A nanobody against a Roseobacteraceae GAF domain-containing protein

Our target was a GAF domain-containing protein from Roseobacteraceae: MTDTTQVLAKFTNSLSAATSEEGAFDALCTLIKATVGAKLFTIMSSDTDVMVSRRAYTDDAVNYPTSGEKPIKLDRWFDQVLTRQEAFVSNTLADIDTVFPDAELIGKLGCGSVVNLPLIVGGKVIATMNILHEEGYYTPERVALIHDKLRLPAMATCAVAMLLRD

Our starting nanobody, numbered sequentially along the chain, was: QVQLVETGGGLVQPGGSLKLSCAASGSTVSDYVMGWYRQAPGKQRELVATMSKSGRTRSEDSVKGRFTISRDNAKNTVYLQMNSLKPEDTAVYYCNAVNNSRGIKVYWGQGTQVTVSS

Co-folded model of the target and the binder:
Amino acid sequence: MTDTTQVLAKFTNSLSAATSEEGAFDALCTLIKATVGAKLFTIMSSDTDVMVSRRAYTDDAVNYPTSGEKPIKLDRWFDQVLTRQEAFVSNTLADIDTVFPDAELIGKLGCGSVVNLPLIVGGKVIATMNILHEEGYYTPERVALIHDKLRLPAMATCAVAMLLRD
Amino acid sequence: QVQLVETGGGLVQPGGSLKLSCAASGSTVSDYVMGWYRQAPGKQRELVATMSKSGRTRSEDSVKGRFTISRDNAKNTVYLQMNSLKPEDTAVYYCNAVNNSRGIKVYWGQGTQVTVSS
């Protein structure tokens, strides 16, 4: 793990300088990759007024573009992440396949572990931060780092992105 | 909170029609995004149609043009009109209500069986 104090200072400067939603999420993506690590980083939002989800940011626009909508599936993931507001963590491709329809693509990208972190403002999940890596990557120690040091930067980034949207 | 009771299921021949009702109590249906879902044996529950709080509707492609969601605020009831029924439409149909004013809350009815067979 890199010294988080120095990396957080760089993140703060980059976030302060951002002039667009994409620029704000670029700063967060850089922070996440420099700390806990990720091979794939996306931000998803859920629009419960029309029951669809949309990708707001991606670091891999070829495989995970920001276009399009997907119907919200009212399954155990929805219950855990969106209703109970708890992070989802899986460390094998087999477990990912039980929840995510794109497990084959995830495996082709060299990934087999995932964290979906709900970002909460005003008691509502406003977005999820989704990070993926090799199988077994998101150990209890890495999950603790996300919870203890990275959740606040992620929430702050979402707030900045909302202000820069429009 | 809101309680939901579905009625109107039954056995119908292919090409037939059926109208499902979802009677709500405890809260007003226009305060919720209302939806119809269905679950066939051995399948995951899938969205069929939704109605926003303002009354905007959406139907999934598999039922588009055949199924229509509607709402009667005076009766506090949401409907699903199902026309041109196919054996593939056989499922338990569930009404739900979603509100996200203070975080997501989802309420489900008990379901009503629709069977399409000759």

Nothing here was measured; structures and binding effects alike were computational predictions.

We began with N100K, in the binder's CDR3. Should it be adopted, the prediction said, the target would be held far more weakly. N100 had hydrogen-bonded to target T48 and, through its backbone, to target K124. With lysine, the binder could not be placed reliably, so perhaps a long, charged side chain did not fit here.

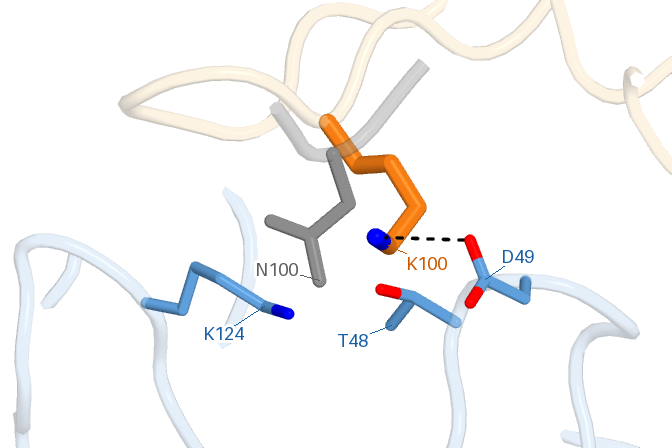
N100K beside target T48, D49 and K124, with the old side chain gray, the new one orange and target residues blue. Throughout, dashed lines are the polar contacts of just the one model drawn; the text counts only contacts that most of the models share.

Round two combined V33K, R58M and G103H, and the predicted outcome was a large loss of affinity. In CDR1, V33 had rested against target D49 and M51. In CDR2, R58 had formed a salt bridge with target E69, while G103 in CDR3 had only grazed target G123 and K124. No dependable complex emerged, and no single mutation could be blamed.

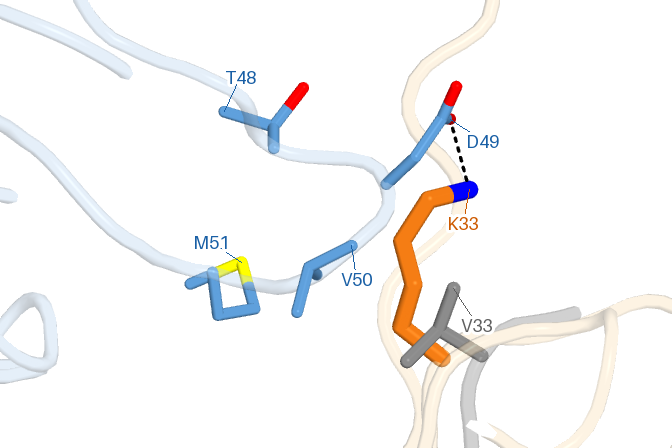
V33K with target T48, D49, V50 and M51.

Relative to the running best, still the starting design, N100Y greatly weakened the predicted association. Asparagine's hydrogen bonds to target T48 and K124 gave way to an uncertain binding position. Tyrosine can hydrogen-bond too, so its bulk was a plausible culprit.

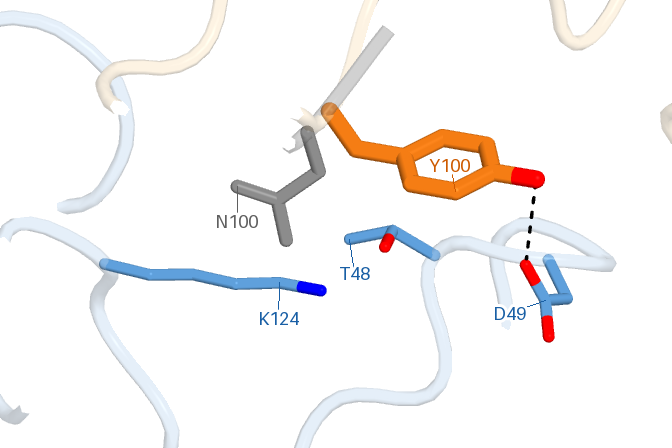
N100Y with target T48, D49 and K124.

With N96K, S101P and G103S together in CDR3, the target was expected to be held much more weakly. The original residues had only brushed the target: N96 at L74, S101 at K124, and G103 at G123 and K124. The variant had no convincing placement. Adding a proline and removing a glycine might have reshaped the loop, but the mutations were not separated.

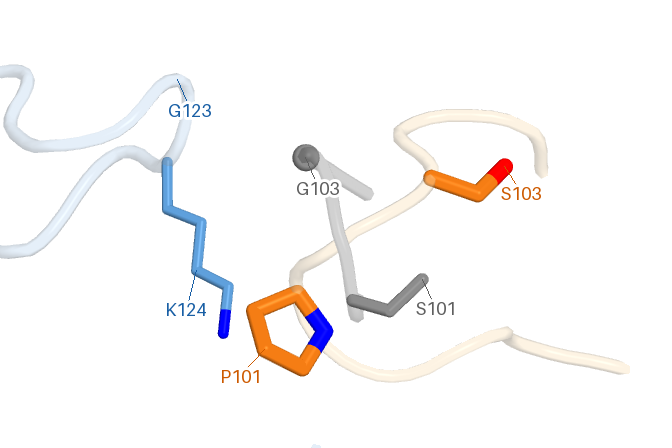
S101P and G103S, laid onto the earlier design's pose, with target G123 and K124.

For I104T, also in CDR3, the prediction was a loss of affinity. Isoleucine had nestled against target T48 and the helical residues F78 and L82. Threonine gave that up and made a backbone hydrogen bond to target T83. Elsewhere, binder T50, R58 and E60 gained packing on target M51, V52 and P71, respectively. Apparently these gains could not repay the lost hydrophobic contact.

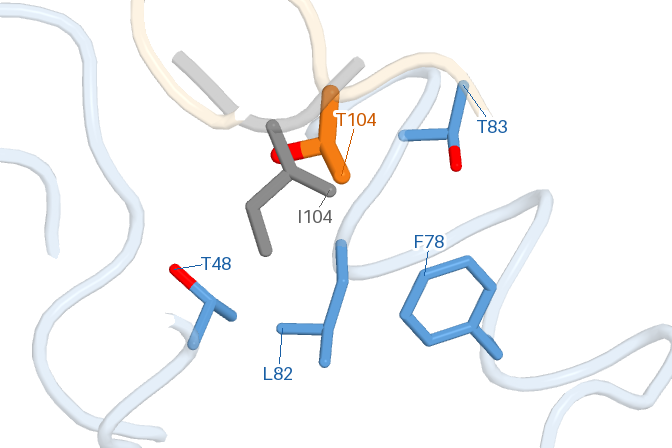
I104T with target T48, F78, L82 and T83.

Compared with the running best, N100S left the predicted association about the same, and it was not kept. Serine preserved the hydrogen bonds to target T48 and K124, added others to D49 and the T48 backbone, and sat snugly against T48. A small polar residue seemed to fit, though the extra bonds brought no evident advantage.

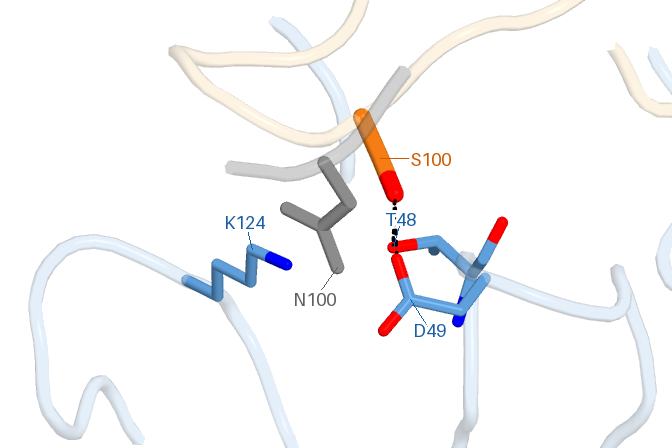
N100S with target T48, D49 and K124.

Were N100Q adopted, the modelled grip on the target would be weaker. Glutamine carries the same amide that had bonded to target T48, one carbon farther out, yet its binding position was unresolved. Taken with lysine, tyrosine and serine, this suggested that position 100 had room only for a short side chain.

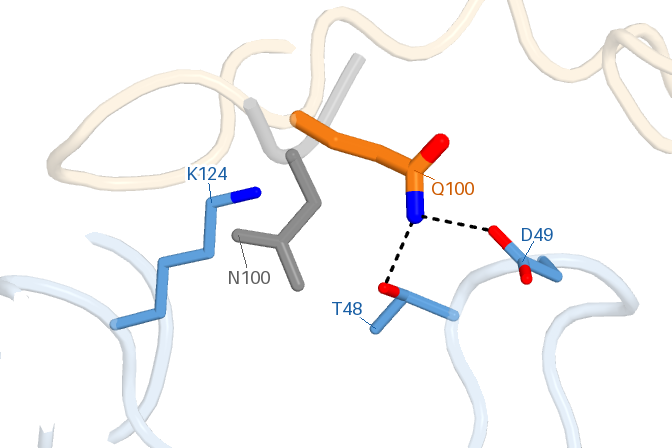
N100Q with target T48, D49 and K124.

Round eight brought T50I and R58L in CDR2, along with G103H, and the computed result was lower affinity. Binder T50 had lacked any consistent contact, R58 had paired with target E69, and G103 had lain at the edge of the interface. Leucine could not keep that salt bridge, but without a trustworthy complex the cause stayed open.

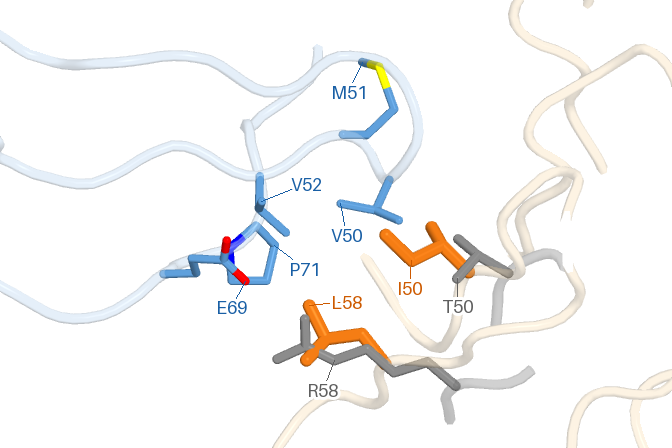
R58L and T50I with target V50, M51, V52, E69 and P71.

Against the running best, I104S sharply weakened the predicted association. Isoleucine's packing on target T48, F78 and L82 gave way to no reliable arrangement at all. Serine has even less nonpolar surface than threonine and fared worse, which suggested that this patch needed hydrophobic bulk.

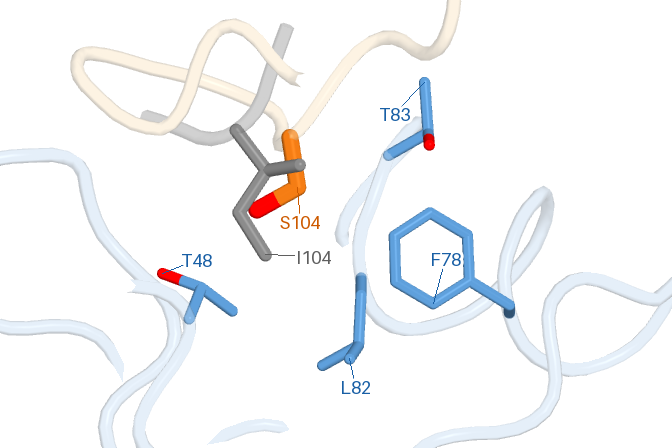
I104S with target T48, F78, L82 and T83.

With S101D, the target was predicted to be held about equally tightly, so the starting design stayed. Like serine, aspartate only skimmed target K124, and the opposite charges formed no salt bridge. Binder R58 gained packing on target V52, to no apparent benefit.

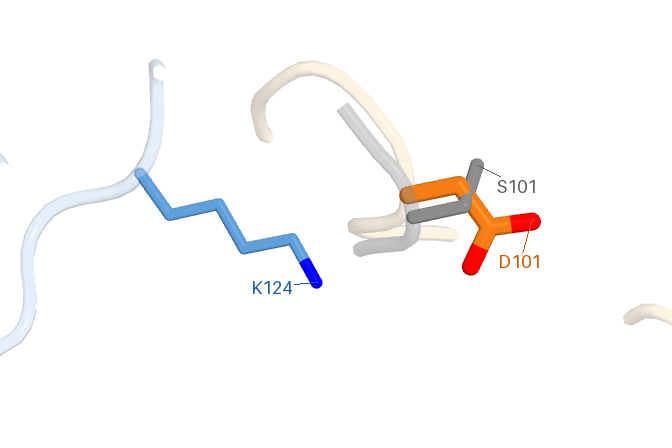
S101D with target K124.

For V106L, in CDR3, the predicted outcome was a gain of affinity. Valine had lain against target F78, whereas the longer leucine reached both F78 and L74. Binder T50 also settled against target M51, and binder G103 made a backbone-to-backbone hydrogen bond with target G123. The extra reach probably filled this hydrophobic surface better. This became the running best.

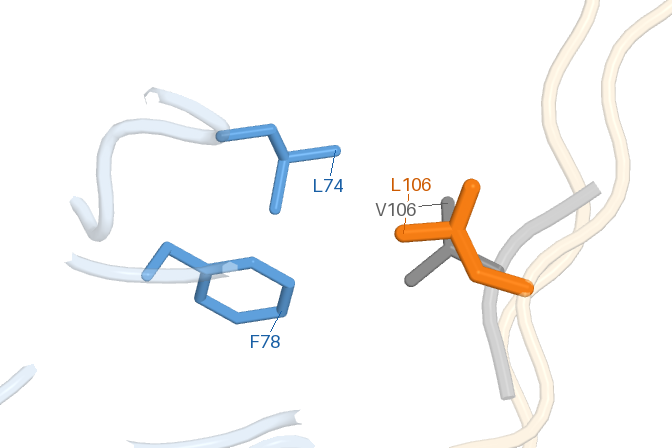
V106L with target L74 and F78.

Relative to that design, N96S weakened the modelled association and was dropped. Asparagine had just grazed target L74, and serine made no lasting contact. The variant also lost binder G103's bond to target G123 and binder L106's packing on target F78. N96 may therefore have helped hold CDR3 in shape.

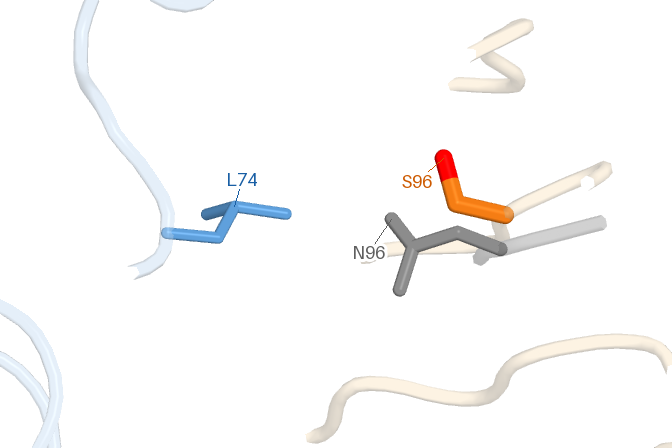
N96S with target L74.

Should R102G, G103V and I104L be adopted together, the prediction ran, the target would be held more tightly. Position 102 remained a light contact, moving from target G122, G123 and K124 to Q85, G123 and K124. V103 gave up glycine's backbone bond and only brushed target T83, Q85 and G123. L104 kept the packing on F78 and L82 and added T48, which isoleucine had no longer packed against in the running best.

In CDR2, binder T50 gained packing on target V50 and a hydrogen bond to its backbone, and binder S52 came against target D49. The loop may have seated the whole binder better, but no one mutation could take the credit. All three were carried forward.

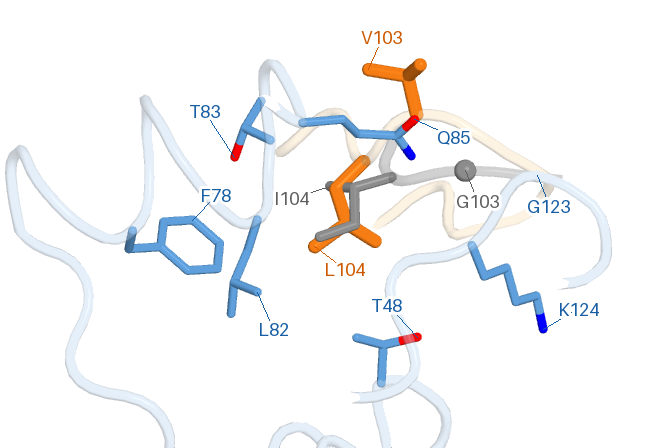
I104L and G103V with target T48, F78, L82, T83, Q85, G123 and K124.

For G102P, the computed outcome was a large loss of affinity. Glycine had made only glancing contact with target Q85, G123 and K124, yet the proline variant could not be positioned with confidence. Arginine had been tolerated here earlier, so proline's rigid backbone seemed a likelier problem than size.

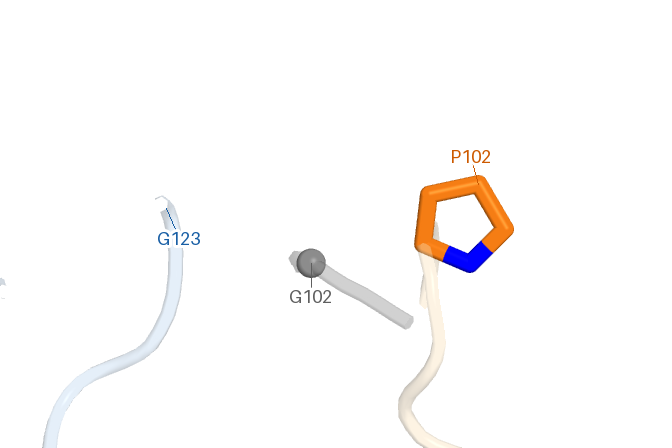
G102P with target G123.

Relative to the running best, R58Y strengthened the predicted association. Arginine had packed on target V52 and paired with E69. Tyrosine gave up the salt bridge and lay across target V50, V52 and P71. Binder L47 gained packing on target M51, and binder L104 a backbone-to-backbone bond with target T83. Meanwhile, binder E60 lost contact with target P71, and N100 lost a hydrogen bond to T48.

A broad ring seemed to suit this nonpolar patch better than a charge did. Methionine and leucine had been tried here only alongside other mutations, so their own worth remained unknown. R58Y was kept.

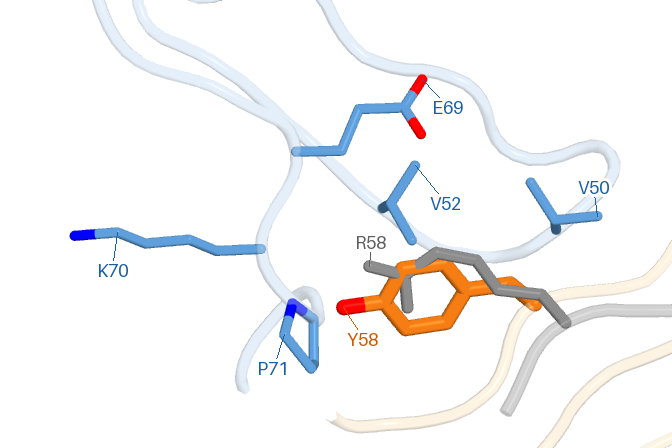
R58Y with target V50, V52, E69, K70 and P71.

The overall best design thus carried R58Y, R102G, G103V, I104L and V106L. It had a confidently modelled interface and was predicted to bind far better than the start: QVQLVETGGGLVQPGGSLKLSCAASGSTVSDYVMGWYRQAPGKQRELVATMSKSGRTYSEDSVKGRFTISRDNAKNTVYLQMNSLKPEDTAVYYCNAVNNSGVLKLYWGQGTQVTVSS

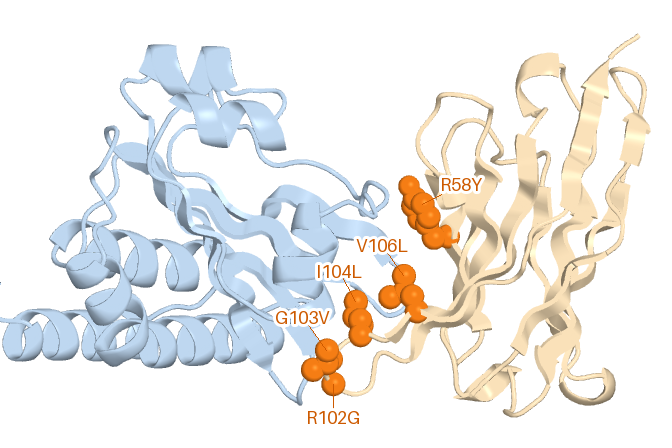
The whole final complex, with the target pale blue, the binder pale orange and side chains that differ from the start as orange spheres.

So what did this target want? The predictions favored hydrophobic coverage of target L74, F78 and L82, with leucines at binder 104 and 106, and framework Y37 and W108 against L74. They also favored an aromatic ring at binder 58, over target V50, V52 and P71, even at the cost of the E69 salt bridge.

Around the target's D47 to M51 stretch, they favored a short polar residue, asparagine or serine, at binder 100 to hydrogen-bond with T48 and D49. Binder V33 and S52 lay against D49, binder L47 and V98 against M51, and binder T50 against V50, while R56 formed a salt bridge with target D47. None of those supporting positions was tested alone.

The predictions argued against longer or bulkier side chains at binder 100, small polar ones at 104, proline at 102, and shortening N96 to serine.